# Reading an antibody interface with a bacterial RNA-binding protein

The starting design is an antibody Fv that sits against a largely helical face of an RNA-binding protein from a Betaproteobacteria bacterium. Structures and binding effects throughout come from calculation, and none has been measured.

Target: MIKLDLAHLSREDLENAVMERCSQFGSVSQVVIVQDSANYTFALAAVEMSTAAEKMAVLRNLGDSLVDDTVVIRIEQQ

Starting design: VH: QVQLQQPGTDLVKPGASVKLSCKASGYTFTIWIIHWVKQRPGQGLEWIGNIEPLDGNTNQNEKFKNKATLTVDKSSSTAYMHLSSLTSEDSAVYYCAILIVDADYWGQGTTLTVSS VL: DIVMTQSQKFMSTSVGDRVSVTCKASQNIDNVLAWYQQKPGQSPKALIYSASSRYSGVPDRFTGSGSGTDFTLTISDVQSEDLTEYFCEQAYSKPLTFGGGTKLEIK

A model of the two together, with the target as the first chain:
């Protein structure tokens, strides 16, 4: 789970922020915002890492779950 | 070398509060997330939560939401865990840890004894 | 929460033997499982990640296997320093949860 300013950040800004946070664990292949709330209370980011070791490190630190081999990170309003 | 330094023991009375420390050295403090883990014989290991030192963001196990508060002091490169309303069930070894690719770094653990 | 079960709390073995420690998840966790070793009075040490991959510096006699719900840590050619405690951890979903541990003892 990550806290970001959902009310003011664009989708692209959210994706870049999540990518930056995940980069401490290795090479990030992709970040996509796959769900957000209409009232800006939460969003879900799908994150792909380059290796299984990096994926497990993201899961242990920031990730909320694994869905279809992709790390899902919940974003909550700061 | 990466090191996480924790006090070895702490003895406290029921109903009190305690602030456990984890002093980091050998790396840039803000780059890695710090986890806290509770270890009791017979209860196994329990993940309490983690904290991102850069901005203070936390992820906590719901079980510990009202028991533990995680903070950091960037100027001293120290993570803290505040435990409130202590009972005998809080007697345990508490570890801080860094869990990254290819490496785990663990503190030595603090043995907390809650005794009347 | 995902419950991780190590059904044997103690196992007896001898130096030079092969021993297998098991871990069962209460639901599918794919391969998102780690194994730890812990010696008395010491902090945990990571051995295996992603069910079967060894951390750097971990001897080849430690092998991990399994996926889904059933996982095994196998120690071939057991050494005297291996006679200690082992536990699993899942990182498939939060909260992170651990097995109760298995202590290897001399037979």
């Amino acid at each position: 789970m990550i806290k970001l300013d959902l009310a003011h950040l664009s989708r692209e800004d959210l994706e870049n922020a999540v990518m930056e946070r995940c980069s401490q664990f290795g090479s990030v292949s992709q970040v996509v915002i796959v769900q957000d709330s209409a009232n800006y209370t939460f969003a879900l980011a799908a994150v792909e890492m380059s290796t299984a070791a990096e994926k497990m490190a993201v899961l242990r630190n920031l990730g909320d779950s694994l869905v279809d081999d992709t790390v899902v990170i919940r974003i909550e309003q700061q | 070398q990466v090191q996480l330094q924790q006090p070895g023991t702490d003895l406290v009375k029921p109903g009190a509060s305690v602030k456990l420390s984890c002093k980091a050295s050998g790396y840039t403090f803000t780059i890695w997330i710090i986890h806290w883990v509770k270890q009791r014989p017979g209860q196994g290991l329990e993940w309490i939560g983690n904290i991102e030192p850069l901005d203070g963001n936390t992820n906590q196990n719901e079980k510990f939401k009202n028991k533990a508060t995680l903070t950091v002091d960037k100027s001293s490169s120290t993570a803290y865990m505040h435990l409130s309303s202590l009972t005998s069930e809080d007697s345990a070894v508490y570890y801080c840890a860094i869990l990254i690719v290819d490496a785990d770094y663990w503190g030595q653990g603090t043995t907390l004894t809650v005794s009347s | 929460d995902i419950v991780m079960t190590q059904s044997q709390k103690f196992m007896s073995t001898s130096v030079g033997d092969r021993v297998s420690v098991t871990c069962k998840a209460s639901q599918n966790i794919d391969n998102v499982l780690a194994w730890y070793q812990q010696k008395p009075g010491q902090s945990p040490k990571a051995l295996i990640y992603s069910a079967s991959s060894r951390y750097s510096g971990v001897p080849d006699r430690f092998t991990g296997s399994g996926s889904g719900t059933d996982f095994t840590l196998t120690i071939s050619d057991v050494q005297s320093e291996d006679l200690t405690e082992y536990f699993c951890e899942q990182a498939y979903s939060k909260p992170l949860t651990f097995g109760g541990g298995t202590k290897l003892e001399i037979k």

Numbering is sequential along each chain. Antibody residues always carry VH or VL, and residues without a chain label belong to the target.

Target R60 forms salt bridges with VH D104 and VL E89, hydrogen-bonds to VL Y36 and VL Y55, and lies against VH L99, VL A91 and VL L96. Its neighbor N61 hydrogen-bonds to VH H35. Farther out, CDR-H2 reaches R21 and the target's N-terminus, CDR-H3 covers F25, A53 and E54, and CDR-L3 follows the backbone toward L66.

Each candidate is built on the running best and compared with it.

## VL L96W

Q: What happens when this CDR-L3 leucine becomes tryptophan?

A: The candidate is predicted to bind much more weakly. VL L96 rests against R60, and with tryptophan the calculation finds no reliable placement for the antibody. The large indole may crowd the arginine's surroundings. The starting design stays.

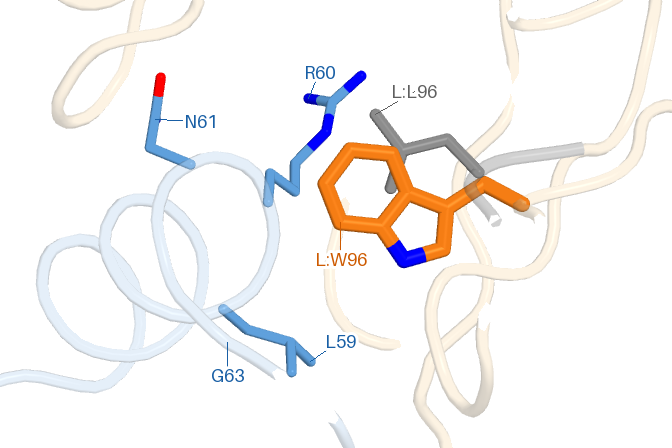
VL L96W near target L59, R60, N61 and G63, with the old side chain gray, the new one orange and target residues blue. These views use one predicted model apiece and draw its polar contacts as dashes; some don't hold up in repeat predictions, and the text doesn't count them.

## VH E52F

Q: How does phenylalanine fare in place of this CDR-H2 glutamate?

A: The calculation strongly disfavors it. VH E52 makes a salt bridge with R21, which phenylalanine cannot do, and no dependable complex emerges. The lost charge pair may contribute, though one substitution cannot show that the position requires an acid. The change is dropped.

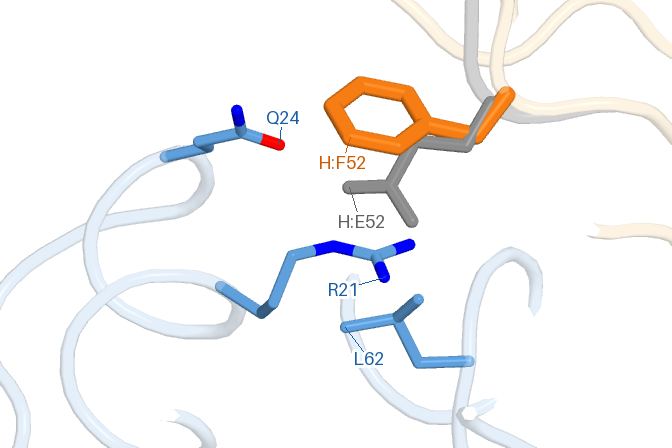
VH E52F with target R21, Q24 and L62.

## VH L99P

Q: What does proline do at this position in CDR-H3?

A: Predicted binding is far weaker. VH L99 touches R60 with its side chain and hydrogen-bonds to N61 through its backbone. Proline lacks an amide hydrogen and restricts the loop's shape, and either could explain why the binding mode becomes uncertain. Leucine stays.

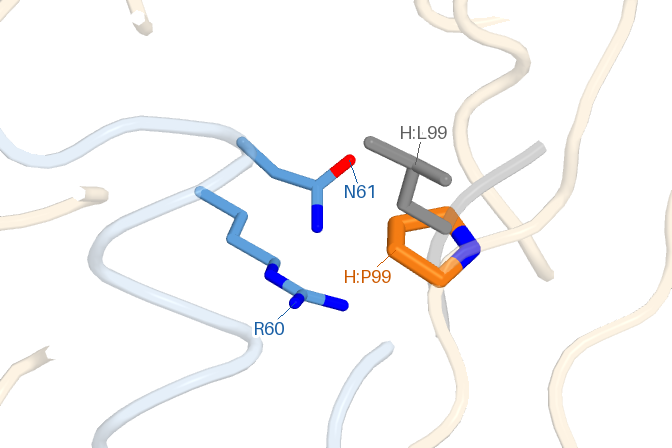
VH L99P beside target R60 and N61.

## VL L33Y

Q: And if a leucine in CDR-L1 becomes tyrosine?

A: This candidate is predicted to bind much more tightly. Both side chains only graze M56, so direct contact does not explain the gain. Elsewhere, VH N50 and VL K94 gain hydrogen bonds to the R60 backbone, while VL A91 loses touch with R60. The tyrosine may act indirectly, by adjusting nearby loops. It enters the running best.

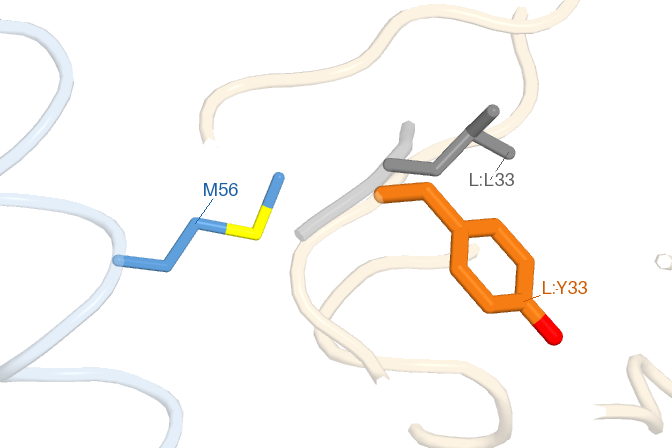
VL L33Y and target M56.

## VL Y49W and VL S93P

Q: What follows from a framework tryptophan paired with a CDR-L3 proline?

A: The pair is strongly disfavored by the calculation. VL W49 keeps the tyrosine's contact with A53 and also reaches M56, but VL P93 gives up the serine's contact with S65. VL S50 also loses a hydrogen bond to the A52 backbone. Either change could be responsible, and neither is kept.

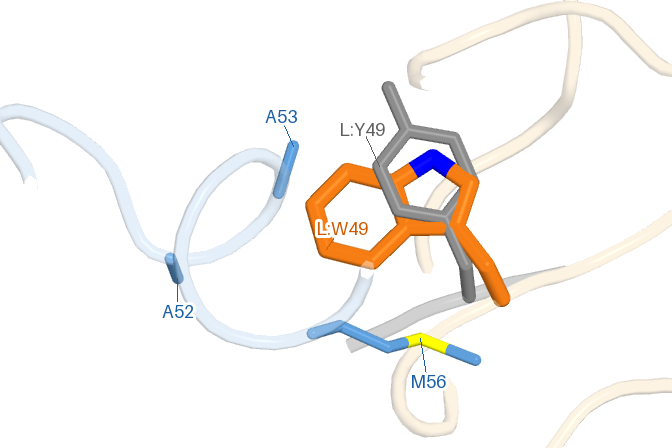
VL Y49W with target A52, A53 and M56.

## VH L54G

Q: Does removing this CDR-H2 side chain matter?

A: Predicted binding is about the same. Neither leucine nor glycine makes lasting contact with the target, so there is probably little to lose. VH N50's bond to the R60 backbone disappears without evident cost. The running best keeps leucine.

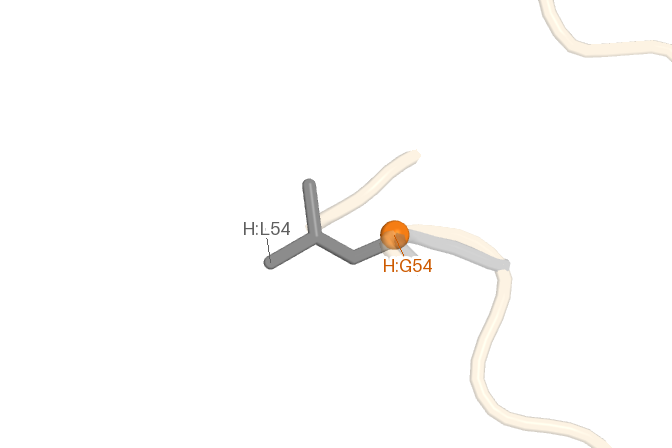
VH L54G, with no target residue near enough to draw.

## VH V101A and VL L96F

Q: What if a CDR-H3 side chain shrinks while one in CDR-L3 grows?

A: The candidate is predicted to bind far more weakly, and its placement is unreliable. Alanine offers less surface than VH V101 does to F25, A53 and E54, while phenylalanine again puts a ring beside R60. Both are plausible costs that this candidate cannot separate. Both changes are discarded.

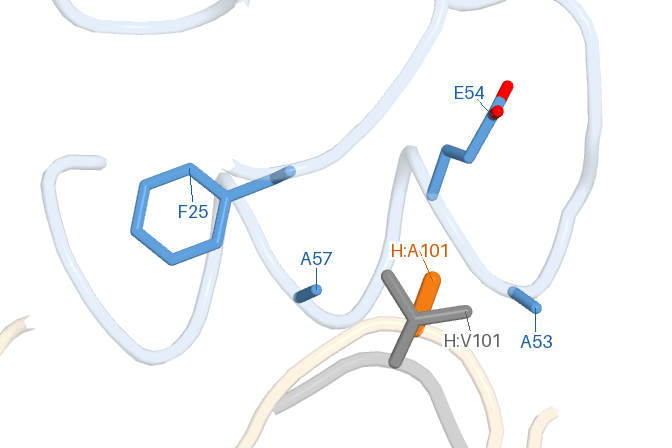
VH V101A with target F25, A53, E54 and A57.

## VL A91F

Q: How does the calculation respond when this CDR-L3 alanine becomes phenylalanine?

A: It shows no clear preference. VL A91 touches M56, and the ring extends that contact to L59 and R60. VH I33 also engages Q24, but VH N57 lets go of M1, so gains and losses may cancel. Alanine is retained.

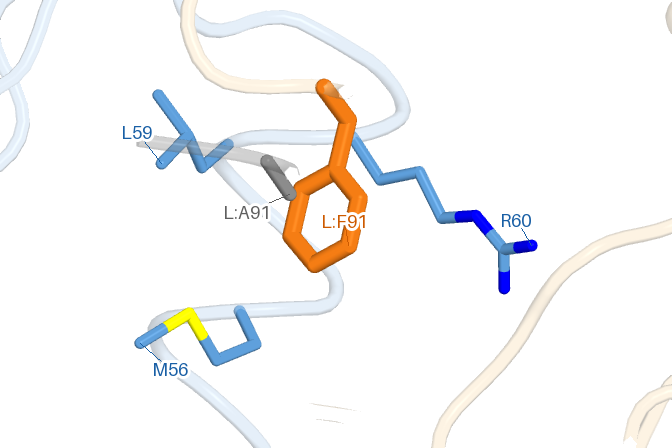
VL A91F beside target M56, L59 and R60.

## VH L99I

Q: What comes of exchanging this CDR-H3 leucine for its isomer?

A: The candidate is predicted to bind more weakly. Isoleucine preserves the R60 contact and the backbone bond to N61, yet VL Y36 and VL Y55 both lose their hydrogen bonds to R60. Branching closer to the backbone may nudge the arginine away from these partners. Leucine stays.

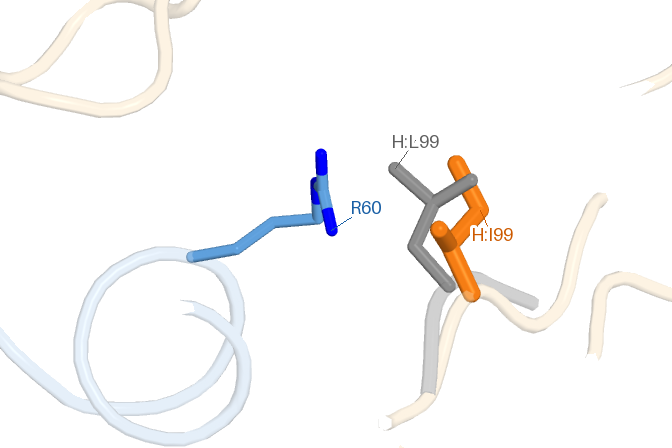
VH L99I next to target R60.

## VL A91S and VL K94V

Q: How do serine and valine fare together in CDR-L3?

A: They are strongly disfavored, and the modelled complex is too uncertain to read. VL K94 hydrogen-bonds to backbone at L59, R60, G63 and D64, and valine's side chain can donate no such bonds. Serine also makes the contact point with M56 more polar. The blame cannot be divided, and the running best stands.

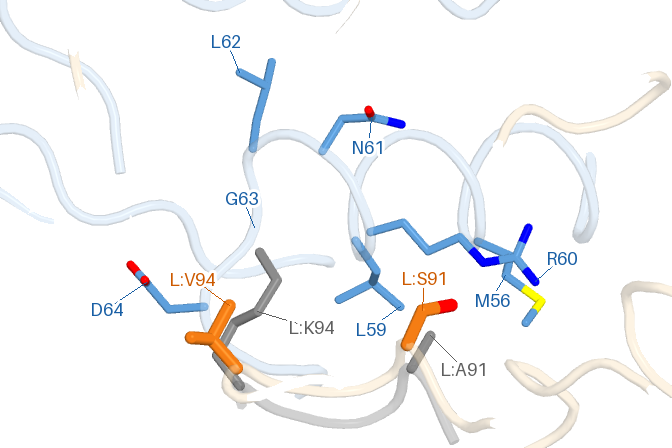
VL K94V and VL A91S laid onto the earlier design's pose, with target M56 and L59 through D64.

## VH I31Q and VH V101F

Q: What about glutamine in CDR-H1 with phenylalanine in CDR-H3?

A: Predicted binding is much weaker. VH position 31 only brushes Q24 with either side chain. VH F101 keeps A53 and E54 but loses F25, which VH I100 picks up, and VL Y36 releases R60. The ring may fit poorly where valine sits, although the glutamine could contribute too. Neither goes forward.

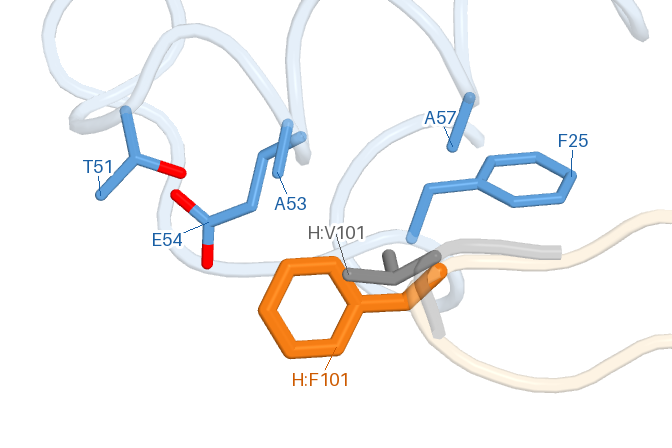
VH V101F with target F25, T51, A53, E54 and A57.

## VH L99I and VL Y92K

Q: What happens when the CDR-H3 isoleucine is joined by a CDR-L3 lysine?

A: The calculation strongly disfavors the combination. VH I99 keeps its own contacts, and the two tyrosine bonds to R60 vanish again. VL K92 retains the backbone bond and side-chain contact with L66. Since isoleucine alone costs less, lysine probably adds a penalty, perhaps by covering the greasy L66 less well than a ring. Both are rejected.

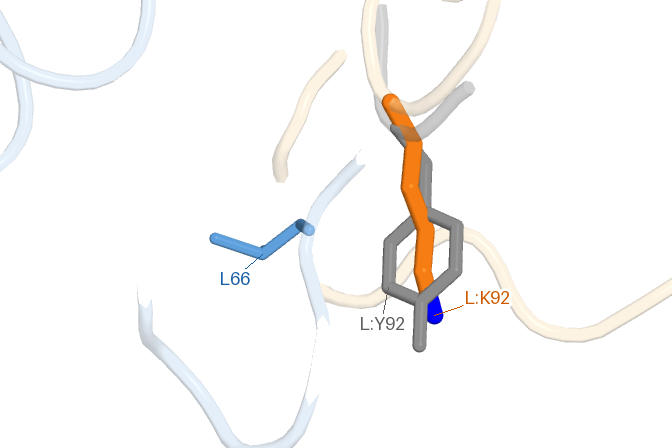
VL Y92K beside target L66.

## VH V101L and VL L96S

Q: What if the CDR-H3 valine lengthens and the CDR-L3 leucine becomes serine?

A: This candidate is predicted to bind far more weakly. VH L101 touches A53 and E54 but misses F25, and VL S96 no longer reaches R60. CDR-L3 also loses its contact with S65 and its backbone bond to L66. Either site may need its original shape, and the running best is unchanged.

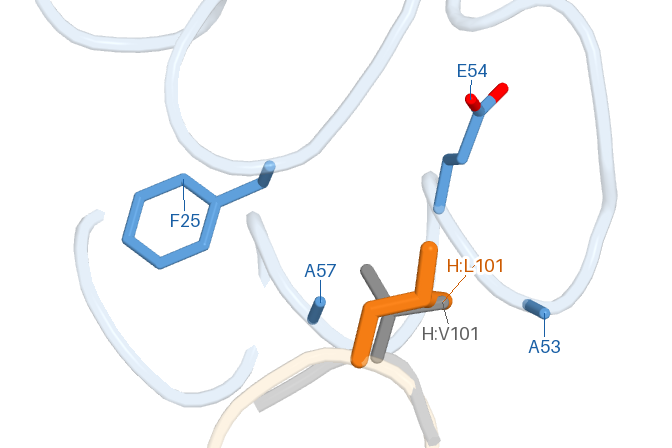
VH V101L with target F25, A53, E54 and A57.

## VL K94H

Q: How does histidine compare with this CDR-L3 lysine?

A: It is favored by the calculation. Histidine keeps the hydrogen bonds to the L59 and R60 backbone while giving up those to G63 and D64. VL A91 regains R60 and VH E52 lies closer against R21, though VL Y36 loses its bond to R60. A compact, less flexible donor may suit this site, but the contacts do not settle the reason. VL H94 joins the running best.

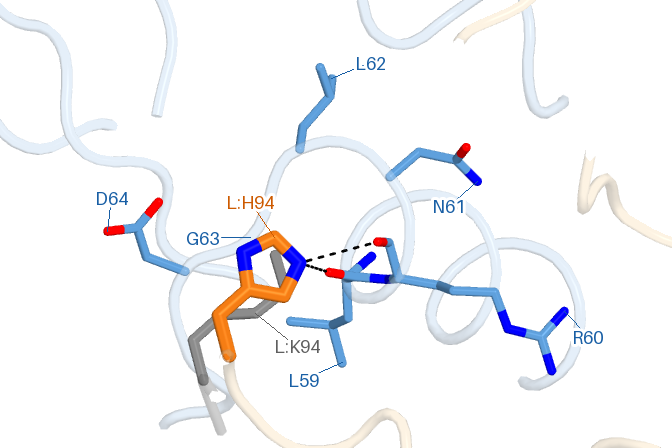
VL K94H with target L59 through D64.

## VH E52W and VH L54K

Q: What do tryptophan and lysine do together in CDR-H2?

A: The candidate is predicted to bind more tightly. VH W52 gives up the salt bridge to R21 and lies against both E20 and R21. VH K54 forms a salt bridge with E20, where leucine had no lasting contact. VH I33 also engages Q24, and VH I100 reaches F25.

The earlier phenylalanine result therefore does not rule out aromatics at VH position 52. A broader ring and a new charge pair may work together, but neither change is tested alone. Both are carried forward.

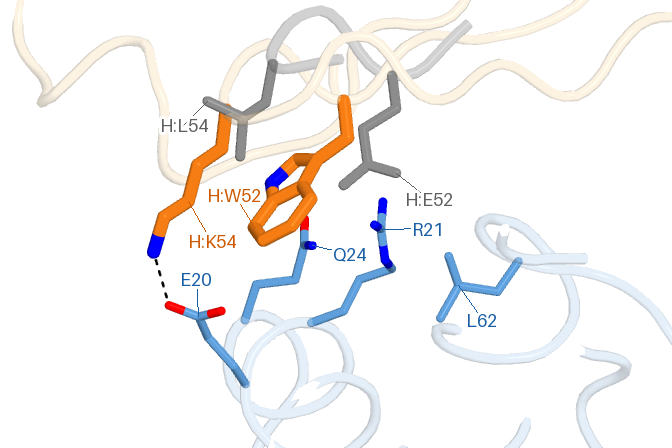
VH E52W and VH L54K with target E20, R21, Q24 and L62.

## VL Y49F

Q: What is the effect of removing this framework tyrosine's hydroxyl?

A: Predicted binding is essentially unchanged. Phenylalanine touches A53 and M56 just as tyrosine does, suggesting that the hydroxyl adds little. The running best keeps tyrosine.

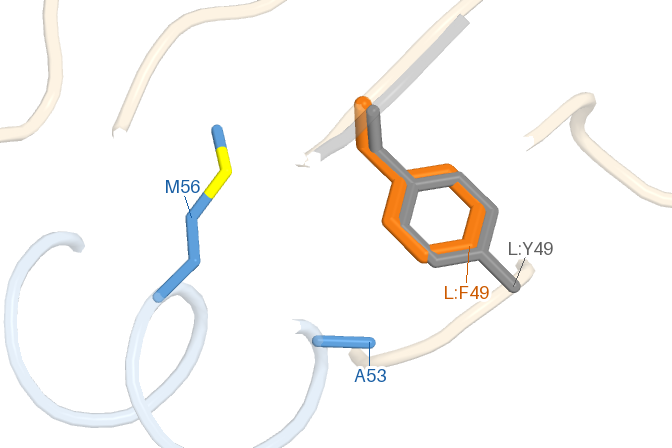
VL Y49F beside target A53 and M56.

## VL Y92R and VL H94W

Q: How does CDR-L3 respond to arginine and tryptophan?

A: Binding is predicted to be much weaker. VL R92 still touches L66 and adds a hydrogen bond to its backbone. VL W94 keeps the R60 bond and the contacts with L62 and G63, and reaches N61, but loses the bond to L59. That loss, or a charge beside L66, might outweigh the additions. Neither change is kept.

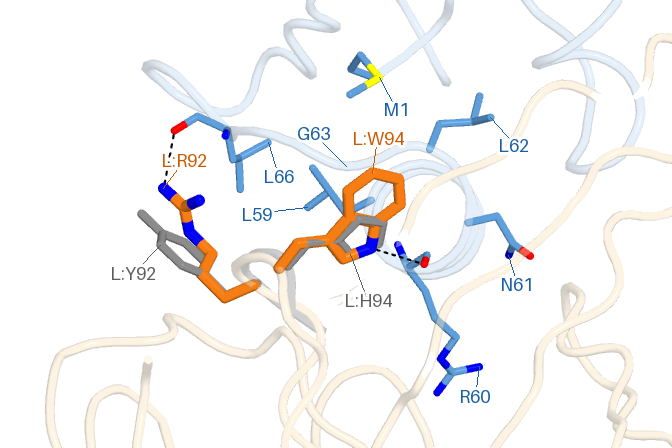
VL H94W and VL Y92R with target M1, L59 through G63, and L66.

## VL Y49R

Q: What if the framework tyrosine becomes arginine?

A: The calculation rates the two about equally. Arginine keeps the contact with M56 and loses A53, while VL S50 also comes against M56, perhaps compensating. Tyrosine remains.

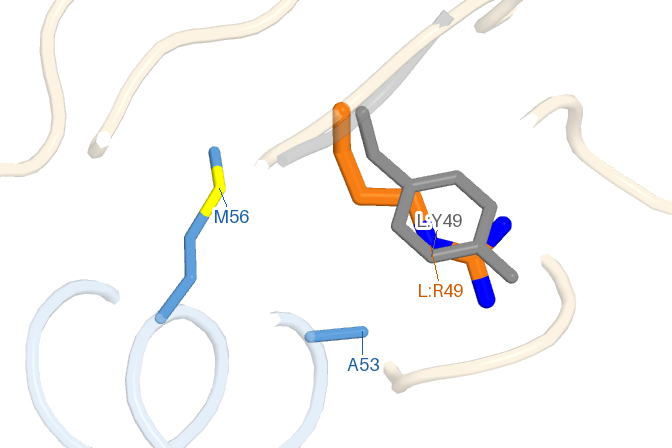
VL Y49R with target A53 and M56.

## What the target wants from a binder

The best design overall carries VH E52W, VH L54K, VL L33Y and VL K94H. It is predicted to bind much more tightly than the starting design, with a confidently modelled interface.

Final design: VH: QVQLQQPGTDLVKPGASVKLSCKASGYTFTIWIIHWVKQRPGQGLEWIGNIWPKDGNTNQNEKFKNKATLTVDKSSSTAYMHLSSLTSEDSAVYYCAILIVDADYWGQGTTLTVSS VL: DIVMTQSQKFMSTSVGDRVSVTCKASQNIDNVYAWYQQKPGQSPKALIYSASSRYSGVPDRFTGSGSGTDFTLTISDVQSEDLTEYFCEQAYSHPLTFGGGTKLEIK

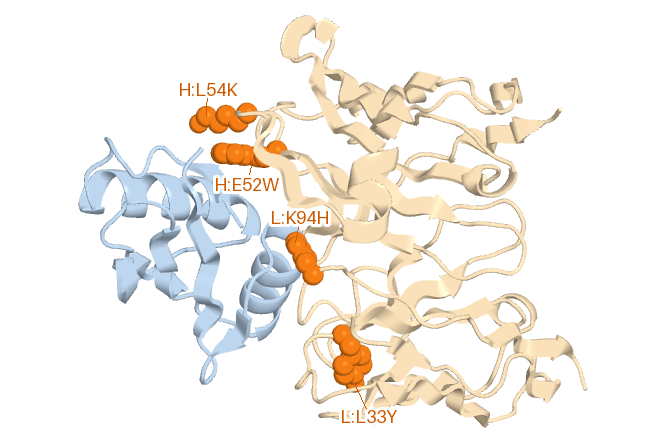
The whole final complex, with the target pale blue, the binder pale orange and side chains that differ from the start as orange spheres.

The predictions favor a close fit around R60 and N61. R60 takes an acid at VL E89, a hydroxyl at VL Y55 and leucines at VH L99 and VL L96, while N61 takes hydrogen bonds from VH H35, VH N50 and the VH L99 backbone. The exposed backbone of L59 and R60 suits a compact donor, VL H94.

Around this center, the calculation favors valine at VH 101 against F25, A53 and E54, and tyrosine at VL 92 against L66, though alternatives at both appear only in paired changes. It prefers VH W52 and VH K54 together at E20 and R21. VL Y33 brings a large predicted gain with almost no direct contact, whereas VL 49 tolerates phenylalanine or arginine and VL 91 tolerates phenylalanine.

The predictions argue against proline or isoleucine at VH 99, tryptophan at VL 96 and phenylalanine alone at VH 52. Less directly, they discourage resizing VH V101, placing a positive charge at VL 92, or putting valine or tryptophan at VL 94.